# Ubiquitin fusion degradation protein UFD1 (Blastocystis): a minibinder, replacement by replacement

The target is ubiquitin fusion degradation protein UFD1 from Blastocystis.

Target sequence: MQKRDSEDEYGDKIILPEMAMAYINGTTAQYPLMFRISNGSQSSYCGVKEFSAPERNCYVPRWIMAKLRISPGDYLIVENLNLRKATFVKLKFRDGTFGELSNPRAILEIKLKNFSVLSKGDSITIEHLGKEYIIDIIDTQPDDVVVIVETDVEVDIEYAEVEKISPAIQEESDVTEPSPQIARFAE

Starting minibinder: MKLKSLSSASRNLRIFAYILNADADEEKIQKAVDMIMDYIREKFEDLSEEELEELRDLIEELLYNEEDVVIDPDNKFINGLLEDEEEEEEQ

Predicted complex (target, then binder):
């Protein structure tokens, strides 16, 4: 249970048992596979990394366990479903210092490969050089829950104001008329 | 026990119940039964109270025996016996 690298914990991909693959192969499920996981009252959308968990078990990133308020030993409904691919997403970094990194777009693109689904109104966390950055999902198209795997997605990035006193910052508040950025998550 | 589907339009697998850890106790099993039954009531139409009670007993038995609960929301009830049922042996 403790064997997770940072990519597993900073992403939304679960690990399911081989029998889950067997059940899905008997259907006409749409690939890449997407899931909704639920504790009966709250749910989260996610992808799957691999089908290597012990039978009747699944491994879930800790932030999702916290979101759903689930603990080891709890039961979880895992539902395969079809979701539409994103055409546009708007992201907001709560810590604007991410934008001061030397190549924030490239870093974001790499870290978002650990995520399969984005949900409007939700937040995700990425990690870079030991520091966590919380990203709010401000908008998504065409749906409120969208797939970003193997998808050309137009990405609009907003940074919260950095705690520095600079005259140039005020002009930047209008710069959020942003040029959407196309991000490629496809293989 | 298997339920006949009211709809045959879809064959997508929808739901199975998994334990995050293999050592669930009886209290967690009862919570899981309630959770799965709520899902069944939402997704399946026109089940009688007798059918719901039979499903509850089946799901409880499956969880207690550490078997998967596999449900097709398009009115097929496909239990963890999907690949090992009589149909394979009778062919």
């Amino acid at each position: 249970m403790q064997k997770r690298d940072s990519e597993d914990e900073y992403g939304d991909k679960i690990i399911l048992p081989e029998m889950a693959m067997a059940y899905i192969n008997g259907t006409t499920a749409q690939y890449p596979l997407m899931f909704r996981i639920s504790n009966g009252s709250q749910s989260s959308y996610c992808g799957v990394k691999e089908f290597s968990a012990p039978e009747r078990n699944c491994y879930v990133p800790r932030w999702i366990m916290a979101k759903l308020r689930i603990s080891p030993g709890d039961y979880l409904i895992v539902e395969n479903l079809n979701l539409r691919k994103a055409t546009f997403v708007k992201l907001k970094f709560r810590d604007g210092t991410f934008g001061e990194l030397s190549n924030p777009r490239a870093i974001l693109e790499i870290k978002l490969k650990n995520f399969s689904v984005l949900s409007k109104g939700d937040s995700i966390t990425i990690e870079h050089l030991g520091k966590e950055y919380i990203i709010d999902i401000i908008d998504t198209q065409p749906d409120d829950v969208v797939v970003i795997v193997e998808t050309d997605v137009e990405v609009d990035i907003e940074y919260a104001e950095v705690e520095k006193i600079s005259p140039a910052i005020q002009e930047e508040s209008d710069v959020t008329e942003p040029s959407p950025q196309i991000a490629r998550f496809a293989e | 026990m298997k339920l006949k589907s009211l709809s045959s339009a879809s064959r997508n697998l929808r739901i199975f119940a998994y334990i995050l850890n293999a050592d669930a106790d009886e209290e967690k099993i009862q919570k899981a039964v309630d959770m799965i039954m709520d899902y069944i009531r939402e997704k399946f139409e026109d089940l009688s109270e007798e059918e719901l009670e039979e499903l509850r007993d089946l799901i409880e038995e499956l969880l207690y025996n550490e078997e998967d609960v596999v449900i097709d929301p398009d009115n097929k009830f496909i239990n963890g016996l999907l690949e090992d049922e009589e149909e394979e042996e009778e062919q």

All structures and binding outcomes here are computed estimates, not measurements, and only experiments could confirm them.

## 1. A32F/D68I

A32F/D68I / the target: unfavorable, by a large predicted margin. The starting design stays the current lead. In it, Ala32 on helix 1 packs against the target's Tyr75, while loop residue Asp68 hydrogen-bonds to the target's Tyr23. The mutant has no reliable modelled placement, so its new contacts can't be read. Isoleucine's side chain cannot hydrogen-bond, which may contribute, but the two replacements aren't separated.

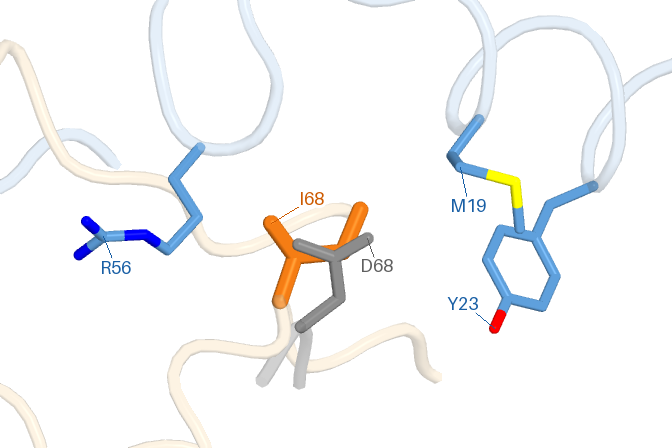
D68I near the target's Met19, Tyr23 and Arg56, with the old side chain in gray, the new one in orange and the target's residues in blue. Each close-up shows one of several predicted models, with close polar atoms joined by dashes; some don't hold up in repeat predictions, and the text doesn't count them.

## 2. R14V/L20V

With R14V/L20V, the predicted hold of the binder on the target tightens plainly, and the mutant becomes the current lead. Both positions are on strand 1. Arg14 offers only a backbone pairing with the target's Asn80; Val14 packs on the target's Glu79. Leu20 touches the target's Cys58, Val60 and Ile70, whereas Val20 reaches Val60, Met65, Ile70 and Leu76. A compact, greasy valine probably suits that nonpolar pocket, though the gain belongs to the pair.

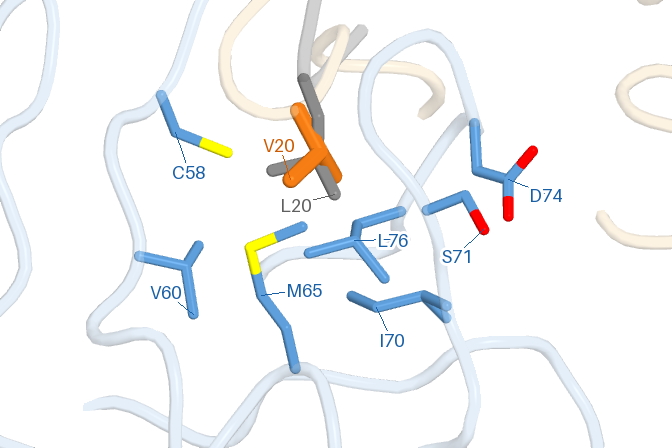
L20V beside the target's Cys58, Val60, Met65, Ile70, Ser71, Asp74 and Leu76.

## 3. L3A/I29S

Should L3A/I29S be adopted, the target is expected to be held more weakly, a plain loss, so the current lead stays. Leu3, in a loop, has no steady target contact before or after. Ile29, on helix 1, grazes the target's Tyr75; Ser29 hydrogen-bonds to it instead. That new bond doesn't rescue the mutant, perhaps because serine gives up nonpolar surface beside the ring. Binder Ala17 also loses its backbone pairing with the target's Leu76.

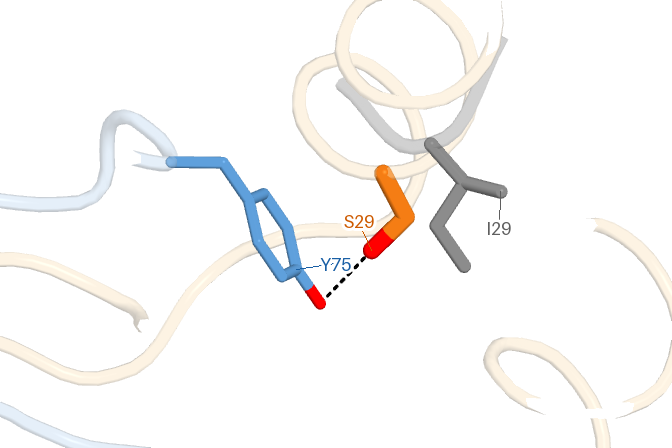
I29S facing the target's Tyr75.

## 4. M1R

Probably, M1R leaves the binder holding the target just as tightly, by prediction, and it isn't carried forward. Residue 1 sits in a loop and touches nothing on the target steadily, either as methionine or as arginine. The added charge therefore has no evident partner. Small contact shifts elsewhere bring no net change.

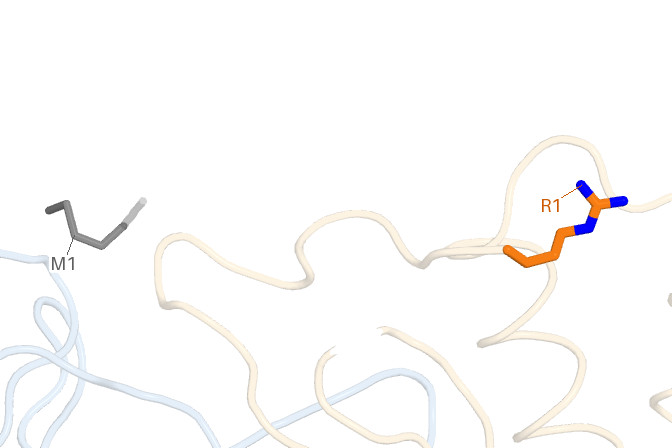
M1R, with the old binder laid onto the new pose and no target residue close enough to be drawn.

## 5. A22G

Record for A22G. Predicted outcome: a plain gain of affinity, making this mutant the current lead. Ala22, in the loop after strand 1, packs on the target's Pro72. Gly22 gives up that contact, but its backbone hydrogen-bonds to the target's Asn57. Glycine's lack of a side chain may let the loop settle closer. Nearby on the strand, Val14 now pairs with the target's Asn80 through its backbone, while Leu13 loses contacts with the target's Tyr23, Ile24 and Thr27.

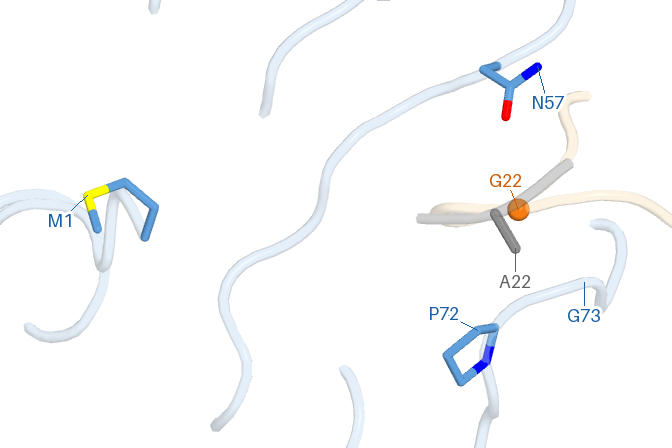
A22G near the target's Met1, Asn57, Pro72 and Gly73.

## 6. A17R/N21Y

A17R/N21Y / the target: strongly unfavorable, as predicted, so the current lead stays. On strand 1, Ala17 only brushes the target's Tyr75 and Leu76; Arg17 packs on the target's Ile77. In the following loop, Tyr21 keeps the backbone pairing of Asn21 with the target's Cys58 and packs on Asn57 and Tyr59. More contact at both positions doesn't help here. One possible cost is placing arginine's charge against nonpolar Ile77, but the double mutant can't assign blame.

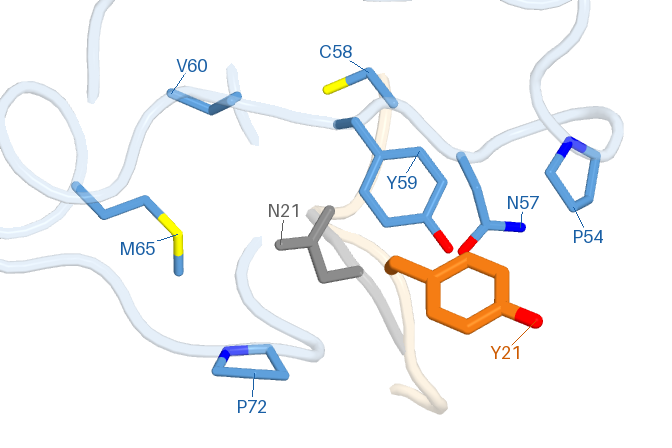
N21Y near the target's Pro54, Asn57, Cys58, Tyr59, Val60, Met65 and Pro72.

## 7. Y18L

With Y18L, the predicted hold of the binder on the target loosens plainly, and the current lead stays. Tyr18, on strand 1, packs on the target's Leu16, Pro17, Ala20, Arg56, Asn57, Cys58 and Val78. Leu18 keeps Pro17, Arg56, Cys58 and Val78, plus the backbone pairing with the target's Leu76. The smaller side chain probably covers less surface. Binder Asp68 also loses its hydrogen bond to the target's Tyr23.

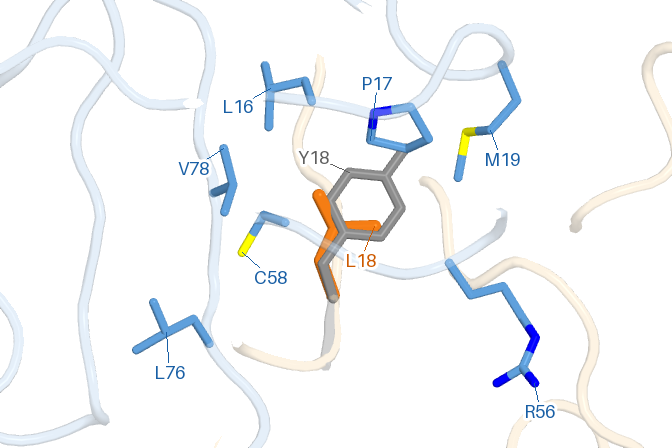
Y18L near the target's Leu16, Pro17, Met19, Arg56, Cys58, Leu76 and Val78.

## 8. D72T

Should D72T be adopted, the target is predicted to be held about equally tightly, so the current lead stays. Asp72, on strand 2, hardly meets the target's Thr27, and Thr72 has no steady contact at all. With so little at stake before the replacement, a neutral result is unsurprising.

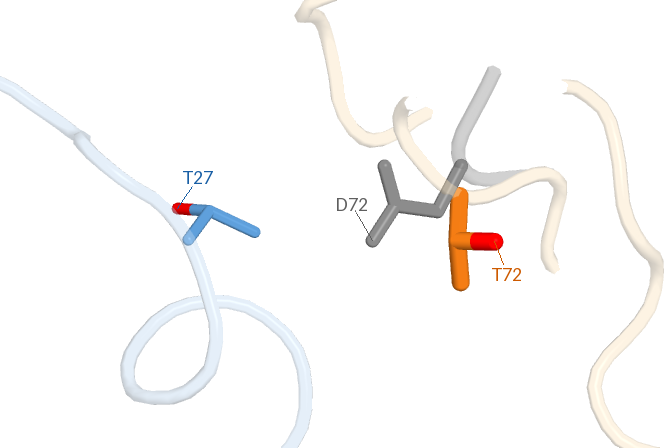
D72T near the target's Thr27.

## 9. I15N/K43A/D68E

Probably, I15N/K43A/D68E leaves the binder holding the target much less tightly, by prediction, so the current lead stays. On strand 1, Ile15 packs on the target's Glu79; Asn15 instead has a backbone pairing with Val78. On helix 1, K43A removes a positive charge close to the target's Arg36. In the loop, Glu68 packs on the target's Arg56 but loses Asp68's hydrogen bond to Tyr23, and stays near the like-charged Glu55. The longer acid may fit Tyr23 less well, though three replacements share this result.

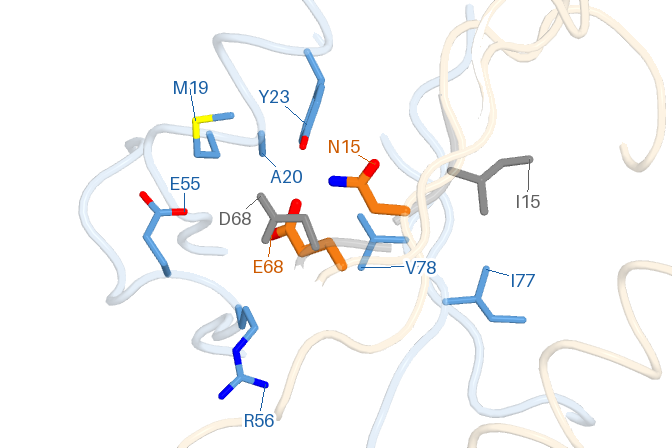
D68E and I15N with the target's Met19, Ala20, Tyr23, Glu55, Arg56, Ile77 and Val78.

## 10. L63N

Record for L63N. Predicted outcome: a plain loss of affinity, leaving the current lead in place. Leu63, on helix 2, packs on the target's Tyr75, while Asn63 scarcely meets it. A polar amide is likely a poorer partner for the aromatic ring than a greasy leucine.

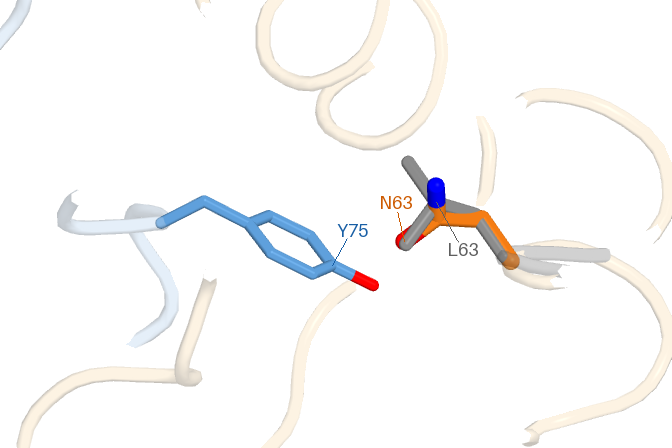
L63N facing the target's Tyr75.

## 11. A32E

A32E / the target: plainly unfavorable in the prediction, and the current lead stays. Both Ala32 and Glu32, on helix 1, pack on the target's Tyr75, so the contacts alone don't explain the loss. Placing a negative charge against an aromatic surface may carry a cost that alanine avoids.

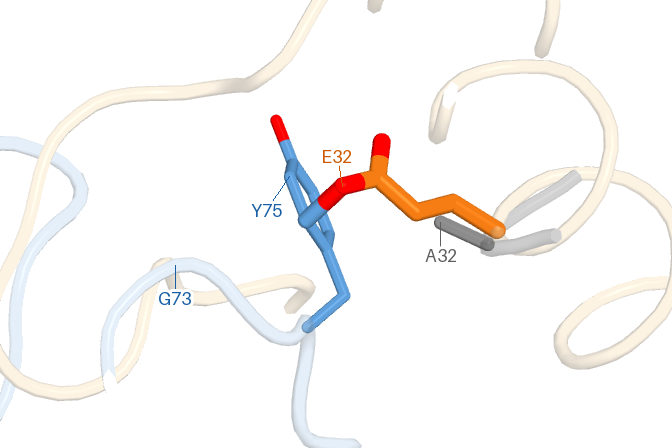
A32E beside the target's Gly73 and Tyr75.

## 12. Y18L/F77Y

With Y18L/F77Y, the predicted hold of the binder on the target is essentially unchanged, so the current lead stays. Leu18 has the same reduced contacts as in the single mutant. On strand 3, Phe77 packs on the target's Tyr23, but Tyr77 only skims it. F77Y seems to offset the cost of Y18L, yet the contacts don't show how, and F77Y isn't tested alone.

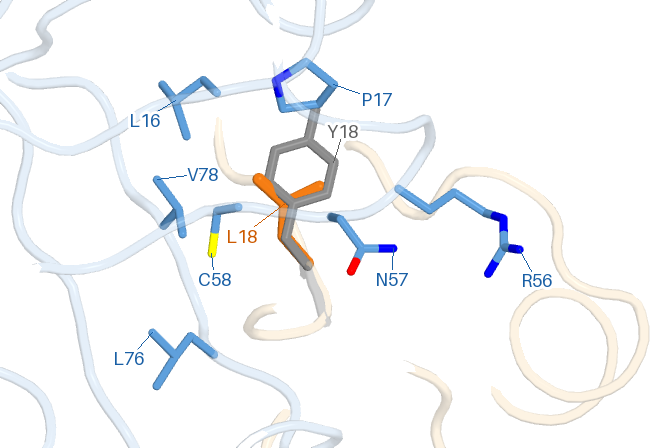
Y18L near the target's Leu16, Pro17, Arg56, Asn57, Cys58, Leu76 and Val78.

## 13. R11A/K28Y/I29V

Should R11A/K28Y/I29V be adopted, the target is expected to be held plainly more weakly, so the current lead stays. Loop residue Arg11 has no steady contact, and Ala11 barely reaches the target's Asn80 and Leu81. On helix 1, Lys28 forms a salt bridge with the target's Asp74; Tyr28 only grazes Gly73, Asp74 and Tyr75. Val29 loses even Ile29's light touch on Tyr75. Losing the Lys28 charge pair is a plausible cost, but it isn't isolated.

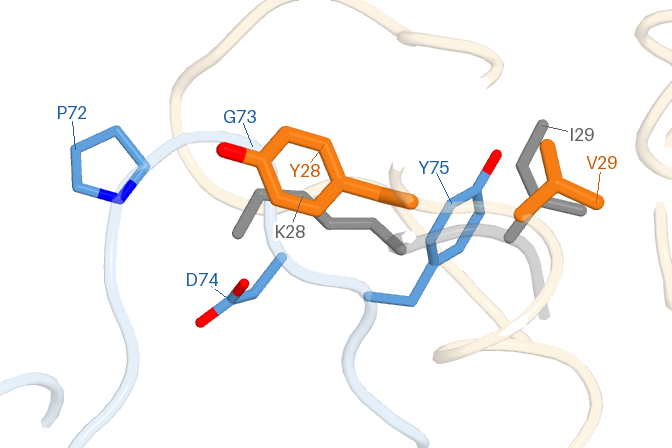
K28Y and I29V near the target's Pro72, Gly73, Asp74 and Tyr75.

## 14. D23N/N75S

Probably, D23N/N75S leaves the binder holding the target about as tightly, by prediction, and the current lead stays. Both residues are in loops. Residue 23 barely meets the target's Gly73 as either aspartate or asparagine. Asn75's side chain hydrogen-bonds to the backbone of the target's Gly26, and Ser75 loses that bond. It may therefore contribute little, unless D23N compensates.

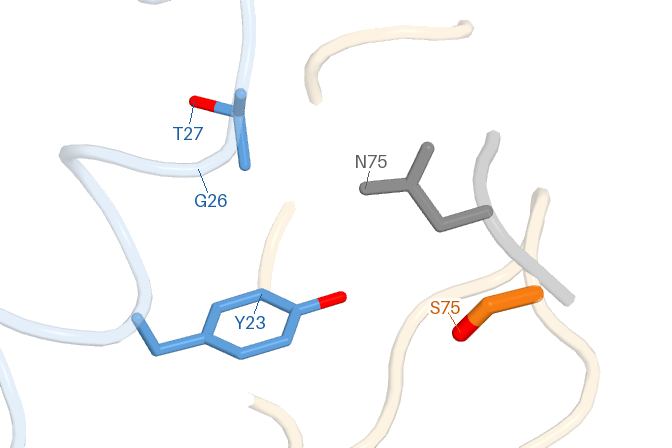
N75S near the target's Tyr23, Gly26 and Thr27.

## 15. N12Q/Y39L/L63M

Record for N12Q/Y39L/L63M. Predicted outcome: a plain loss of affinity, with the current lead retained. Loop residue Asn12 hydrogen-bonds to the target's Thr28; Gln12 switches to Glu79. On helix 1, Tyr39 packs on the target's Ile77 and hydrogen-bonds to Glu79, whereas Leu39 barely touches Ile77. Met63, on helix 2, still packs on Tyr75. Leucine cannot replace tyrosine's side-chain hydrogen bond, a possible contributor among three replacements.

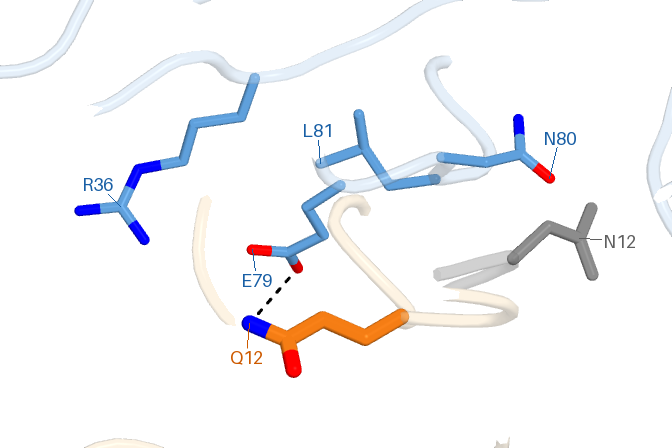
N12Q near the target's Arg36, Glu79, Asn80 and Leu81, with the old binder laid onto the new pose.

## 16. A17I/Y18L/I19K

A17I/Y18L/I19K / the target: favorable, a plain predicted gain, and the mutant becomes the current lead. All three positions are on strand 1. Ile17 packs on the target's Tyr75 and Ile77, where Ala17 makes only light contact. Leu18 again covers less than Tyr18. Lys19 keeps Ile19's backbone pairings with the target's Arg56 and Cys58 and adds a hydrogen bond to Asn57. The new contacts at 17 and 19 probably outweigh the loss at 18, but their separate shares are unknown.

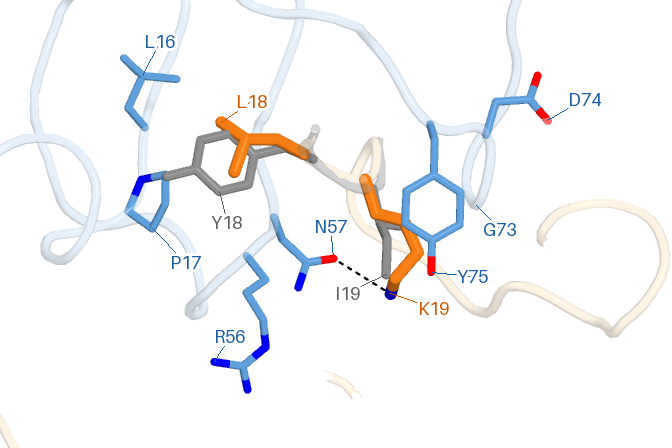
Y18L and I19K near the target's Leu16, Pro17, Arg56, Asn57, Gly73, Asp74 and Tyr75.

This last mutant is the overall best, with a large predicted improvement over the starting design.

Final sequence: MKLKSLSSASRNLVIFILKVNGDADEEKIQKAVDMIMDYIREKFEDLSEEELEELRDLIEELLYNEEDVVIDPDNKFINGLLEDEEEEEEQ

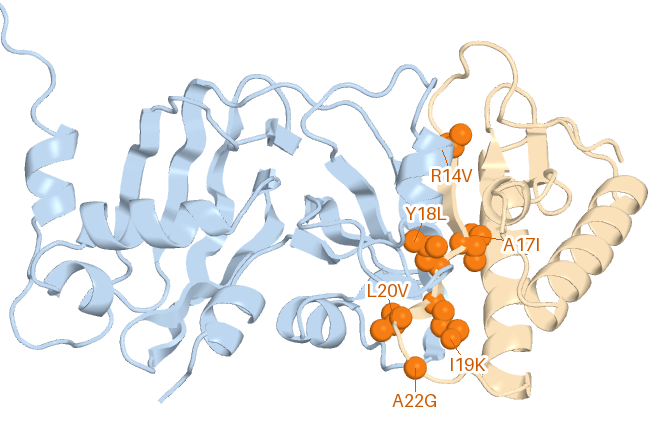
The whole final complex, with the target in pale blue, the binder in pale orange and the side chains that differ from the start as orange spheres.

## What this target wants from a binder

The predictions favor a strand, binder residues 14 to 20, that pairs with the target's backbone and carries mostly nonpolar side chains. Valines at 14 and 20 do well as a pair. Isoleucine at 17 and lysine at 19 belong to a favorable trio; leucine at 18 costs affinity alone, so its value depends on its companions. Glycine at 22 is favored on its own.

Around the target's Tyr75, keep helix residues small or greasy: alanine at 32 and leucine at 63. Glutamate at 32 and asparagine at 63 each lose alone. Isoleucine at 29 also looks worth keeping, though its replacements were tested only in company.

Keep Lys28 opposite the target's Asp74, and Asp68 near Tyr23 and Arg56, with the same caution about combined replacements. Avoid assuming that more contacts or a new hydrogen bond must help: A17R/N21Y and L3A/I29S argue otherwise. Positions 1 and 72 look tolerant of the single changes tried.